Changes to a minibinder against GDP-mannose pyrophosphatase

Target, bacterial GDP-mannose pyrophosphatase: MGDGKPDTLEERMLDSEQVYRGVLLDVRRDRVSLPDGTESVREYIRHPGAVVVIALHDDGRIVFERQYRYPLQRVFLELPAGKIDVGEDVELCARRELREETGFEAREWGYVGVFHPCIGYSDERIEVFVARGLEQVGSALDEGEFLEVFTMSADELDAAVRDGHITDGKTLSALYLARDHLG

Starting binder: MARYRIVEAEVAEVTPDGELVNVRKLEDEGKVAVAEEVNGAYLARLEETGEVIANANYLKKDGSLRDSMLRKDKETGKLMMVRFVFKRID

This is the structural model for those sequences.
């Protein structure tokens, strides 16, 4: 406008370079122009997106997993979750991930919303689903031999969050977004 | 109604690091439970008392039912993991 201040907060990409591509990470470094016309650098991780599932038994108990997370070298209490495959419909992904990790299928599915866990350095999005009418289909799959499935009530969940047993960000975010489904 | 032997009944403390410690057996181990499937879940009761002891929600490839549940200890406030394994006997 009249004082040289920008009309937008937008930053514009000038060029982009893939600086690392590994088994998991796809790291880019961009030169960008800032709203004031100066240049800067933005480093970030591209991510395919993921789903997280809040699976509820008829009595209100919630399905959880114990899983070892190598970067932190400890076990976390988490909701079932997994990456979206290329071209995969997000609800189909949610159904697949629940089945693969827990052995459950569900008769009723609801989309809750999306959150972004790492906006400072990744474009990762996580799509949140609620699933009801759970049925264990056949023998439980051994695909989850590196994770352990368990359940807890809403009251026990609240206690676990308050006393620091659940610190996984995607789990806490999904539970908050879906809070009206937990009652 | 199917009858099951309780082949494992355990309780453990869950640490903040997610580990299970101070594992001990529950007196239910070795007893017989009866379970009925309702909408894909199993409500398990001790045969001798009728007491509900688990909502056994996992059928494994070997035909066993399993239930793991987090419970809050009323006296200490500690979070405890309770685990049952049931094997069919009829």
């Amino acid at each position: 406008m009249g004082d040289g201040k920008p009309d937008t907060l937008e930053e514009r990409m000038l060029d982009s370079e893939q600086v690392y591509r590994g088994v998991l990470l796809d790291v880019r470094r961009d030169r960008v122009s800032l709203p004031d016309g100066t240049e800067s650098v933005r480093e970030y991780i591209r991510h395919p997106g993921a789903v997280v599932v809040i699976a509820l038994h008829d009595d209100g108990r919630i399905v959880f997993e114990r899983q070892y997370r190598y970067p932190l070298q400890r076990v976390f209490l988490e909701l079932p979750a997994g990456k979206i495959d290329v071209g995969e419909d997000v609800e189909l992904c949610a159904r697949r991930e629940l089945r693969e990790e827990t052995g459950f299928e569900a008769r009723e599915w609801g989309y809750v919303g999306v959150f972004h866990p790492c906006i400072g350095y990744s474009d990762e999005r996580i799509e949140v689903f609620v699933a009801r009418g759970l049925e264990q289909v056949g023998s439980a799959l051994d695909e989850g031999e590196f994770l352990e499935v368990f359940t807890m009530s809403a009251d026990e969940l609240d206690a676990a969050v308050r006393d620091g047993h659940i610190t996984d960000g995607k789990t806490l975010s999904a539970l908050y977004l879906a809070r009206d489904h937990l009652g | 109604m199917a009858r099951y032997r309780i082949v494992e009944a355990e309780v453990a403390e869950v640490t903040p690091d997610g580990e299970l410690v101070n594992v001990r057996k529950l007196e239910d181990e070795g007893k017989v439970a009866v379970a009925e499937e309702v909408n894909g879940a199993y409500l398990a009761r001790l045969e001798e008392t009728g007491e509900v002891i688990a909502n056994a929600n996992y059928l494994k490839k070997d035909g066993s039912l399993r239930d793991s549940m987090l419970r809050k200890d009323k006296e200490t406030g500690k979070l405890m993991m309770v685990r049952f394994v049931f094997k069919r006997i009829d």

All structures and binding effects here were predicted rather than measured, and experiments might show otherwise.

1. The first step applied N39I/K61F to the starting binder, the initial template. Both residues sat in loops: Asn39 grazed target Asp58 and Leu134, while Lys61 lay against target Ser139 and formed a salt bridge with Asp142. According to the structural model, the pair greatly decreased binding, and it was dropped. No reliable bound structure emerged, so the cause remained open.

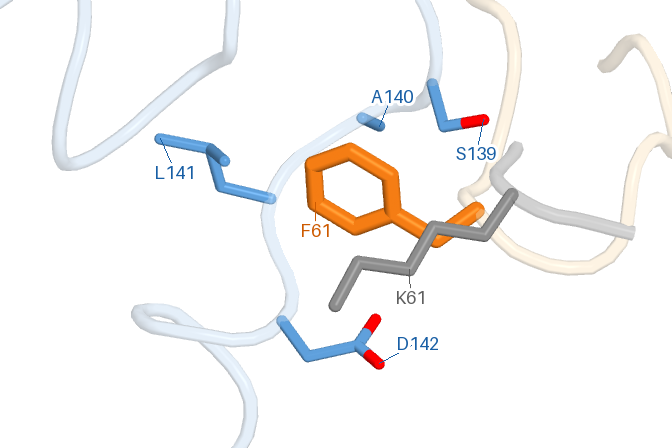
K61F laid onto the template's pose near target Ser139 and Asp142, with the old side chain gray, the new one orange and target residues blue. Here and below, any dashes link polar atoms that lie close in one sampled model; only those that persist from model to model count as bonds in the text.

2. In P16K/A41T, loop residue Pro16 had hydrogen-bonded through its backbone to target Arg74, and strand residue Ala41 had lacked a steady partner. The variant was predicted to be affinity-enhancing and became the template. Lys16 kept that bond, added one to the backbone of target Asp163 and rested on His165, while Thr41 brushed target His57. Lysine's reach may have helped, though neither change was tested alone.

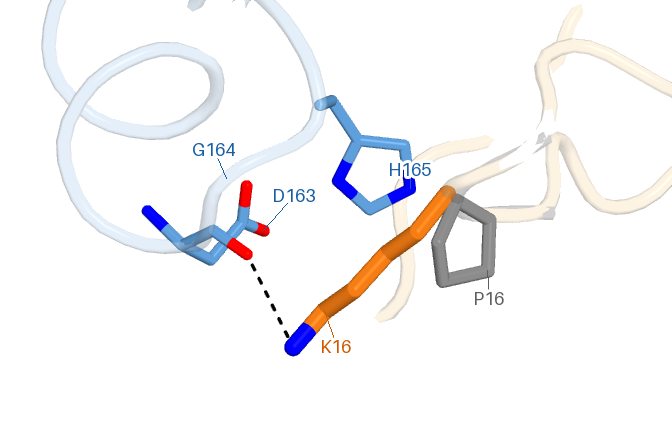
P16K with target Asp163, Gly164 and His165.

3. N57D/L79R changed two strand residues: Asn57, lightly touching target Phe104 and Gln136, and Leu79, seated against target Ala160 and His165. The variant showed sharply reduced predicted binding, and the template stayed. No dependable pose was found, but placing charges beside nonpolar groups may have been costly.

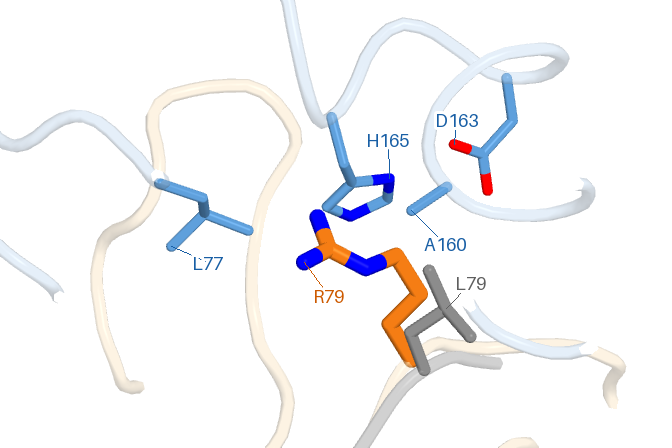
L79R laid onto the template's pose, with target Leu77, Ala160, Asp163 and His165.

4. L70I/K72M altered the binder strand that paired with the backbone of target Thr151. Leu70 had made that pairing and covered target Phe150 and Met152; Lys72 had skimmed target Glu156. In the model, binding was essentially unaffected, and the template was kept. Ile70 preserved leucine's contacts and added target Arg61 and Glu156, while Met72 stayed peripheral. A similarly sized hydrophobic residue apparently served equally well at position 70.

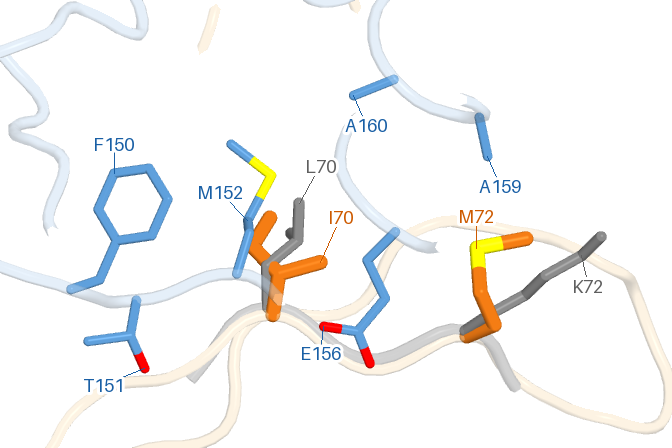
L70I/K72M with target Phe150, Thr151, Met152 and Glu156.

5. E19N/R83V replaced strand residues at the fringe, Glu19 near target Arg66 and Arg83 near target Glu148. The variant was computed to be affinity-preserving and was not adopted. Asn19 only grazed target Arg66 and Val75, and Val83 made no lasting contact, suggesting that neither original charge mattered much.

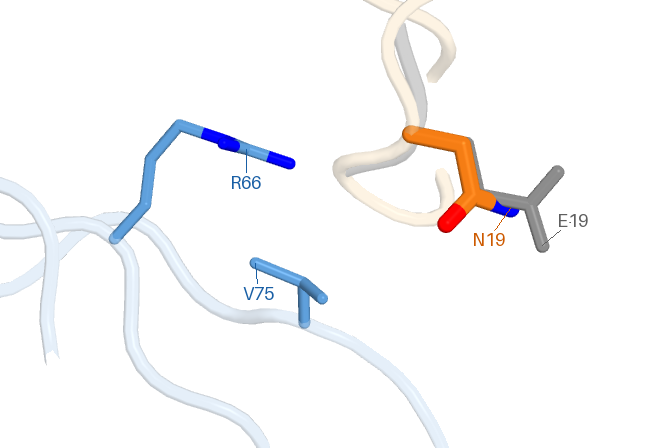
E19N with target Arg66 and Val75.

6. Next came Y58I/L70K. Strand residue Tyr58 had leaned on target Thr102, Gln136 and Leu141, hydrogen-bonding to the Leu141 backbone, and Leu70 had covered target Phe150 and Met152. The variant showed far weaker modelled binding and was discarded. It could not be placed with confidence. A charge on the nonpolar patch or the loss of tyrosine's reach could each have contributed.

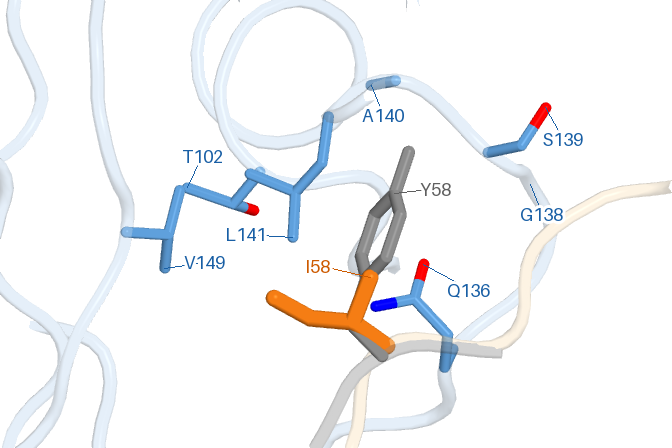
Y58I laid onto the template's pose, with target Thr102, Gln136 and Leu141.

7. In N55H/K61T, strand residue Asn55 had hydrogen-bonded to target Asp59, and Lys61 had touched target Ser139. According to the model, the changes left binding about the same, so the template stood. His55 kept the bond and also engaged target Arg61, whereas Thr61 lost steady contact. Either the effects cancelled or both were small.

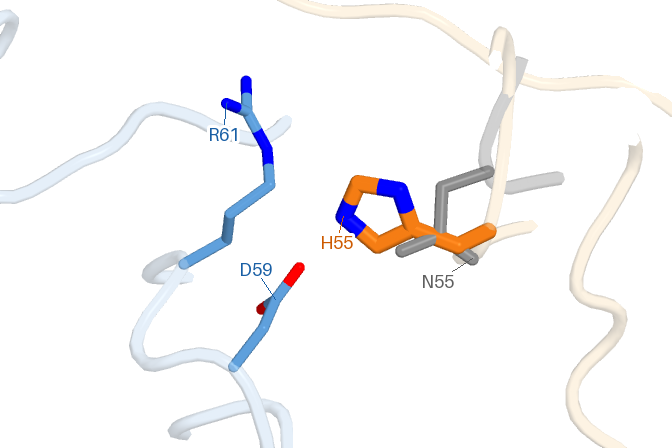
N55H with target Asp59 and Arg61.

8. N39D/L70F changed Asn39, loosely touching target Asp58, Leu134 and Glu135, and Leu70, on target Phe150 and Met152. The variant was predicted to be strongly affinity-lowering and was set aside. Phe70 kept leucine's contacts and reached target Leu77, but binder Val14 lost its hold on target His165. The larger ring may have shifted the binder, or Asp39 may have suited its acidic surroundings poorly.

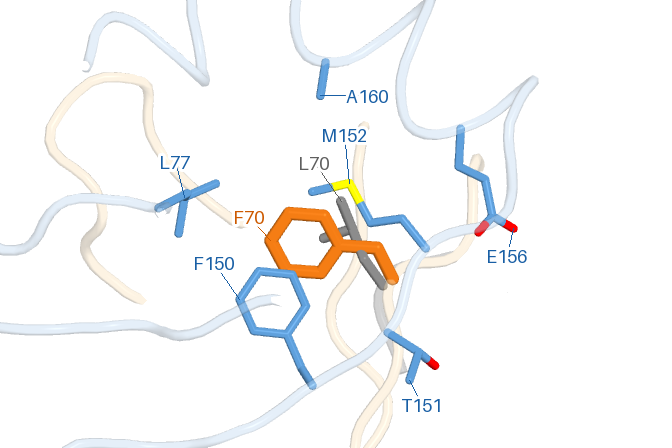
L70F with target Leu77, Phe150 and Met152.

9. In V14L/R83P, Val14 of the first strand had met target His165 through packing and a backbone hydrogen bond, while Arg83 had scarcely reached target Glu148. The variant showed greatly reduced computed binding, and the template remained. No trustworthy pose was available to explain this. Proline lacks a backbone amide hydrogen and may have disrupted its strand, though Leu14 could not be excluded.

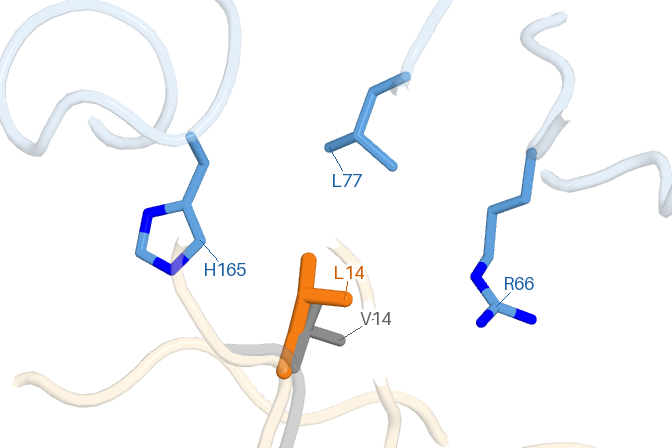
V14L with target Arg66, Leu77 and His165.

10. Y58Q/L79W replaced Tyr58, against target Thr102, Gln136 and Leu141, and Leu79, against target Ala160 and His165. The model indicated increased binding, and the variant became the template. Trp79 spread across target Met152, Glu156, Ala159, Ala160 and His165 and hydrogen-bonded to Asp163. Binder Gln58 lay on target Val149 and bonded to its backbone. Tryptophan's broad ring and NH plausibly suited this partly nonpolar, partly acidic helix face, although the two contributions were not separated.

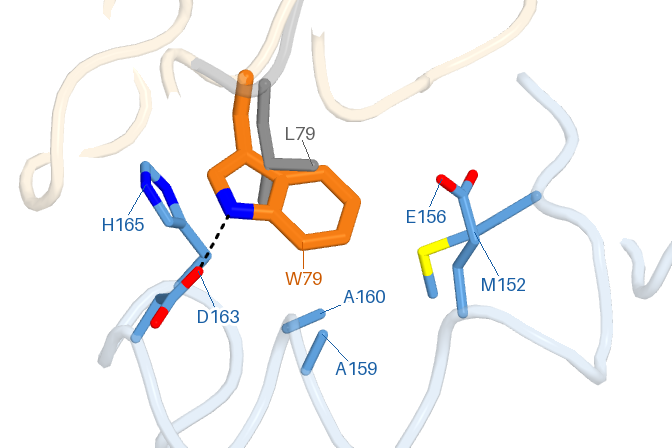
L79W with target Met152, Glu156, Ala159, Ala160, Asp163 and His165.

11. G18A/S68A involved two strand residues with backbone bonds, Gly18 to target Arg66 and Ser68 to target Thr151; the serine also touched target Phe150. The variant was predicted to be affinity-preserving and was not carried forward. Those contacts survived, so the serine hydroxyl seemed dispensable. Ala18 added packing against target Val75, Phe76 and Leu77 without evident benefit.

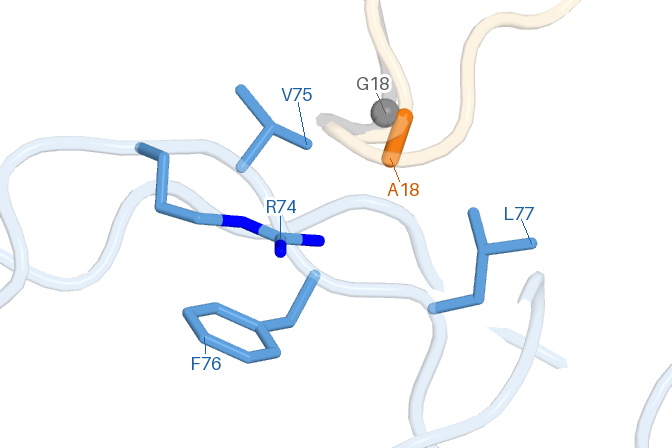
G18A with target Arg74, Val75, Phe76 and Leu77.

12. In L59P/K61S, strand residue Leu59 had rested on target Gln136, and Lys61 had brushed target Ser139. The variant showed reduced predicted binding and was dropped. The contacts were unchanged and offered no explanation, though proline may have strained the strand.

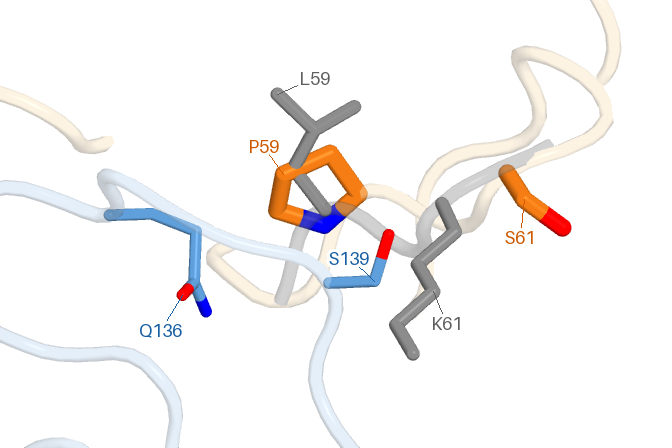
L59P/K61S with target Gln136 and Ser139.

13. N39D/N57A changed Asn39, beside target Asp58, and Asn57, which in this template hydrogen-bonded to target His57 and Gln136 and lay against Phe104. According to the model, binding decreased, and the template was retained. Ala57 made no steady contact, and Asp39 put a negative charge near target Asp58. Lost contacts and repulsion were both plausible causes.

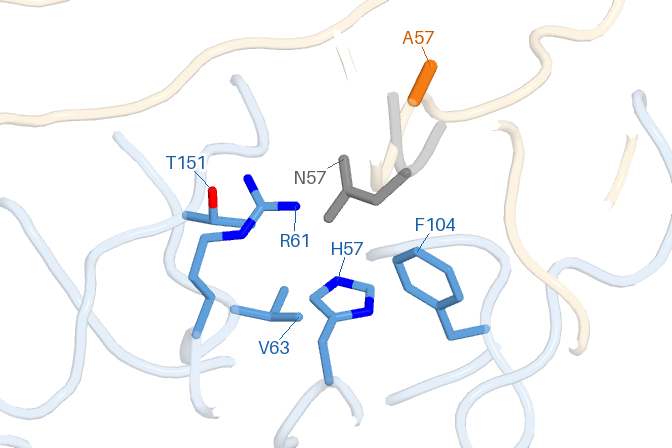
Binder N57A with target His57, Arg61 and Phe104.

14. L20M/L59I exchanged two strand leucines, Leu20 on target Arg66 and Leu59 on target Gln136. The variant was modelled as affinity-preserving, leaving the template in place. Both contacts persisted, and Ile59 gained a backbone bond to target Ser139, while binder Asp17 lost its salt bridge to target Arg74. Both sites appeared to tolerate similar hydrophobic residues.

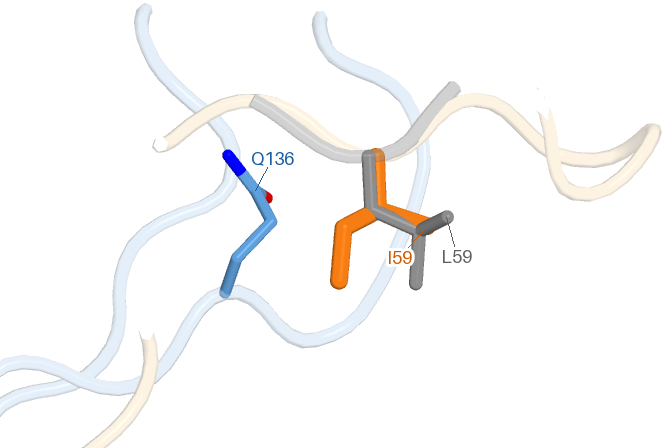
L59I with target Gln136.

15. In K72N/W79N, Lys72 had formed a salt bridge with target Asp163 and a backbone bond to Glu156, and Trp79 had covered the same target helix. The variant showed much weaker predicted binding and was rejected. Asn72 lost both bonds. Asn79 hydrogen-bonded to target Asp163 and His165 but packed only against the histidine. These bonds apparently could not replace the broad packing and salt bridge together.

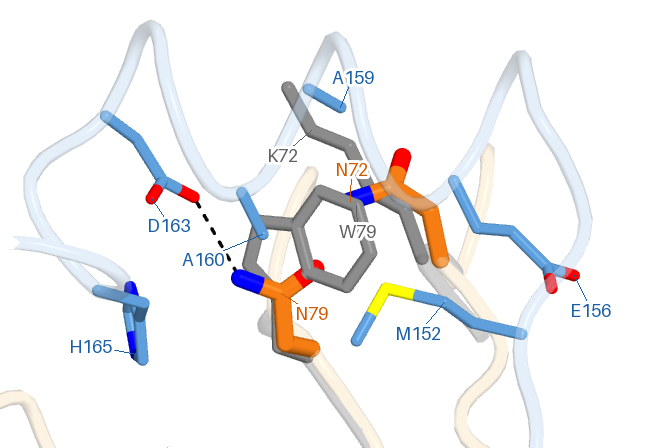
K72N/W79N with target Met152, Glu156, Asp163 and His165.

16. E37K/S68A changed strand residue Glu37, which had no stable contact, and Ser68, beside target Phe150 and Thr151. According to the model, the pair increased binding, and it was kept. Lys37 formed a salt bridge with target Glu135 and bonded to the Gln136 backbone, while Ala68 preserved the strand pairing. Binder Gly40 and Tyr42 also gained contact with target Gln136. The charge reversal was the likelier cause, given the neutral result in step 11, but it was never tested alone.

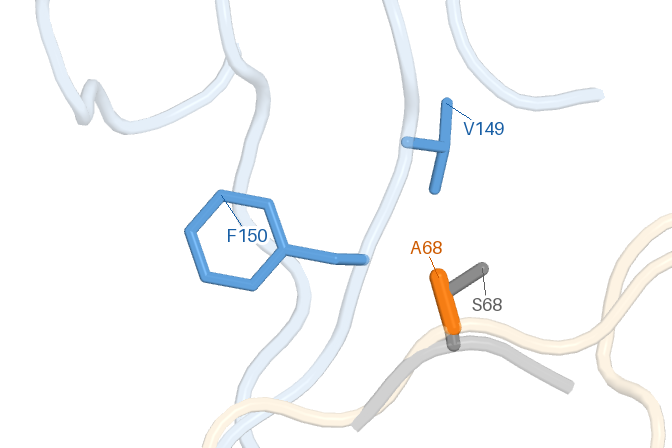
S68A with target Val149 and Phe150.

The best design overall carried P16K/E37K/A41T/Y58Q/S68A/L79W and was predicted to bind far better than the start.

Final binder: MARYRIVEAEVAEVTKDGELVNVRKLEDEGKVAVAEKVNGTYLARLEETGEVIANANQLKKDGSLRDAMLRKDKETGKWMMVRFVFKRID

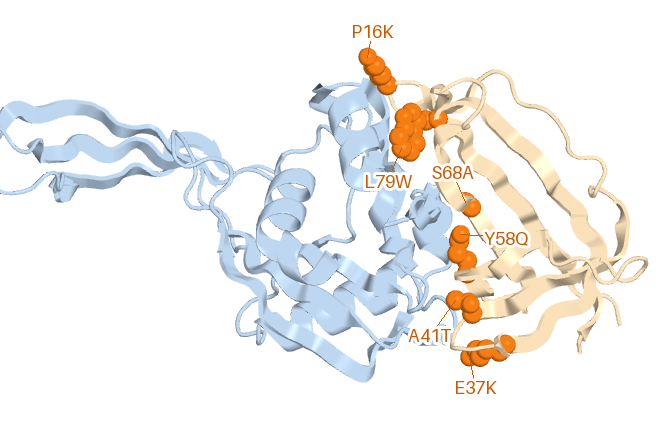
The final complex, with the target pale blue, the binder pale orange and side chains that differ from the start as orange spheres.

The predictions favored a binder strand paired with target Thr151, with a small residue at position 68 and leucine or isoleucine at 70 over target Phe150 and Met152. Against the target helix from Glu156 to Asp163, they favored tryptophan at 79 and lysine at 72. Around this core, the preferred binder had Lys37 facing target Glu135, Asn57 and Gln58 as hydrogen-bonding amides, and Lys16 together with Thr41. Its backbone at positions 15 to 18 held target His165, Arg74, Val75 and Arg66.

The predictions disfavored variants with lysine or phenylalanine at binder position 70, arginine or asparagine at 79, replacements for Asn39 or Asn57, or proline at strand positions 59 and 83. Because every step paired two changes, each of these single-position preferences remained an inference.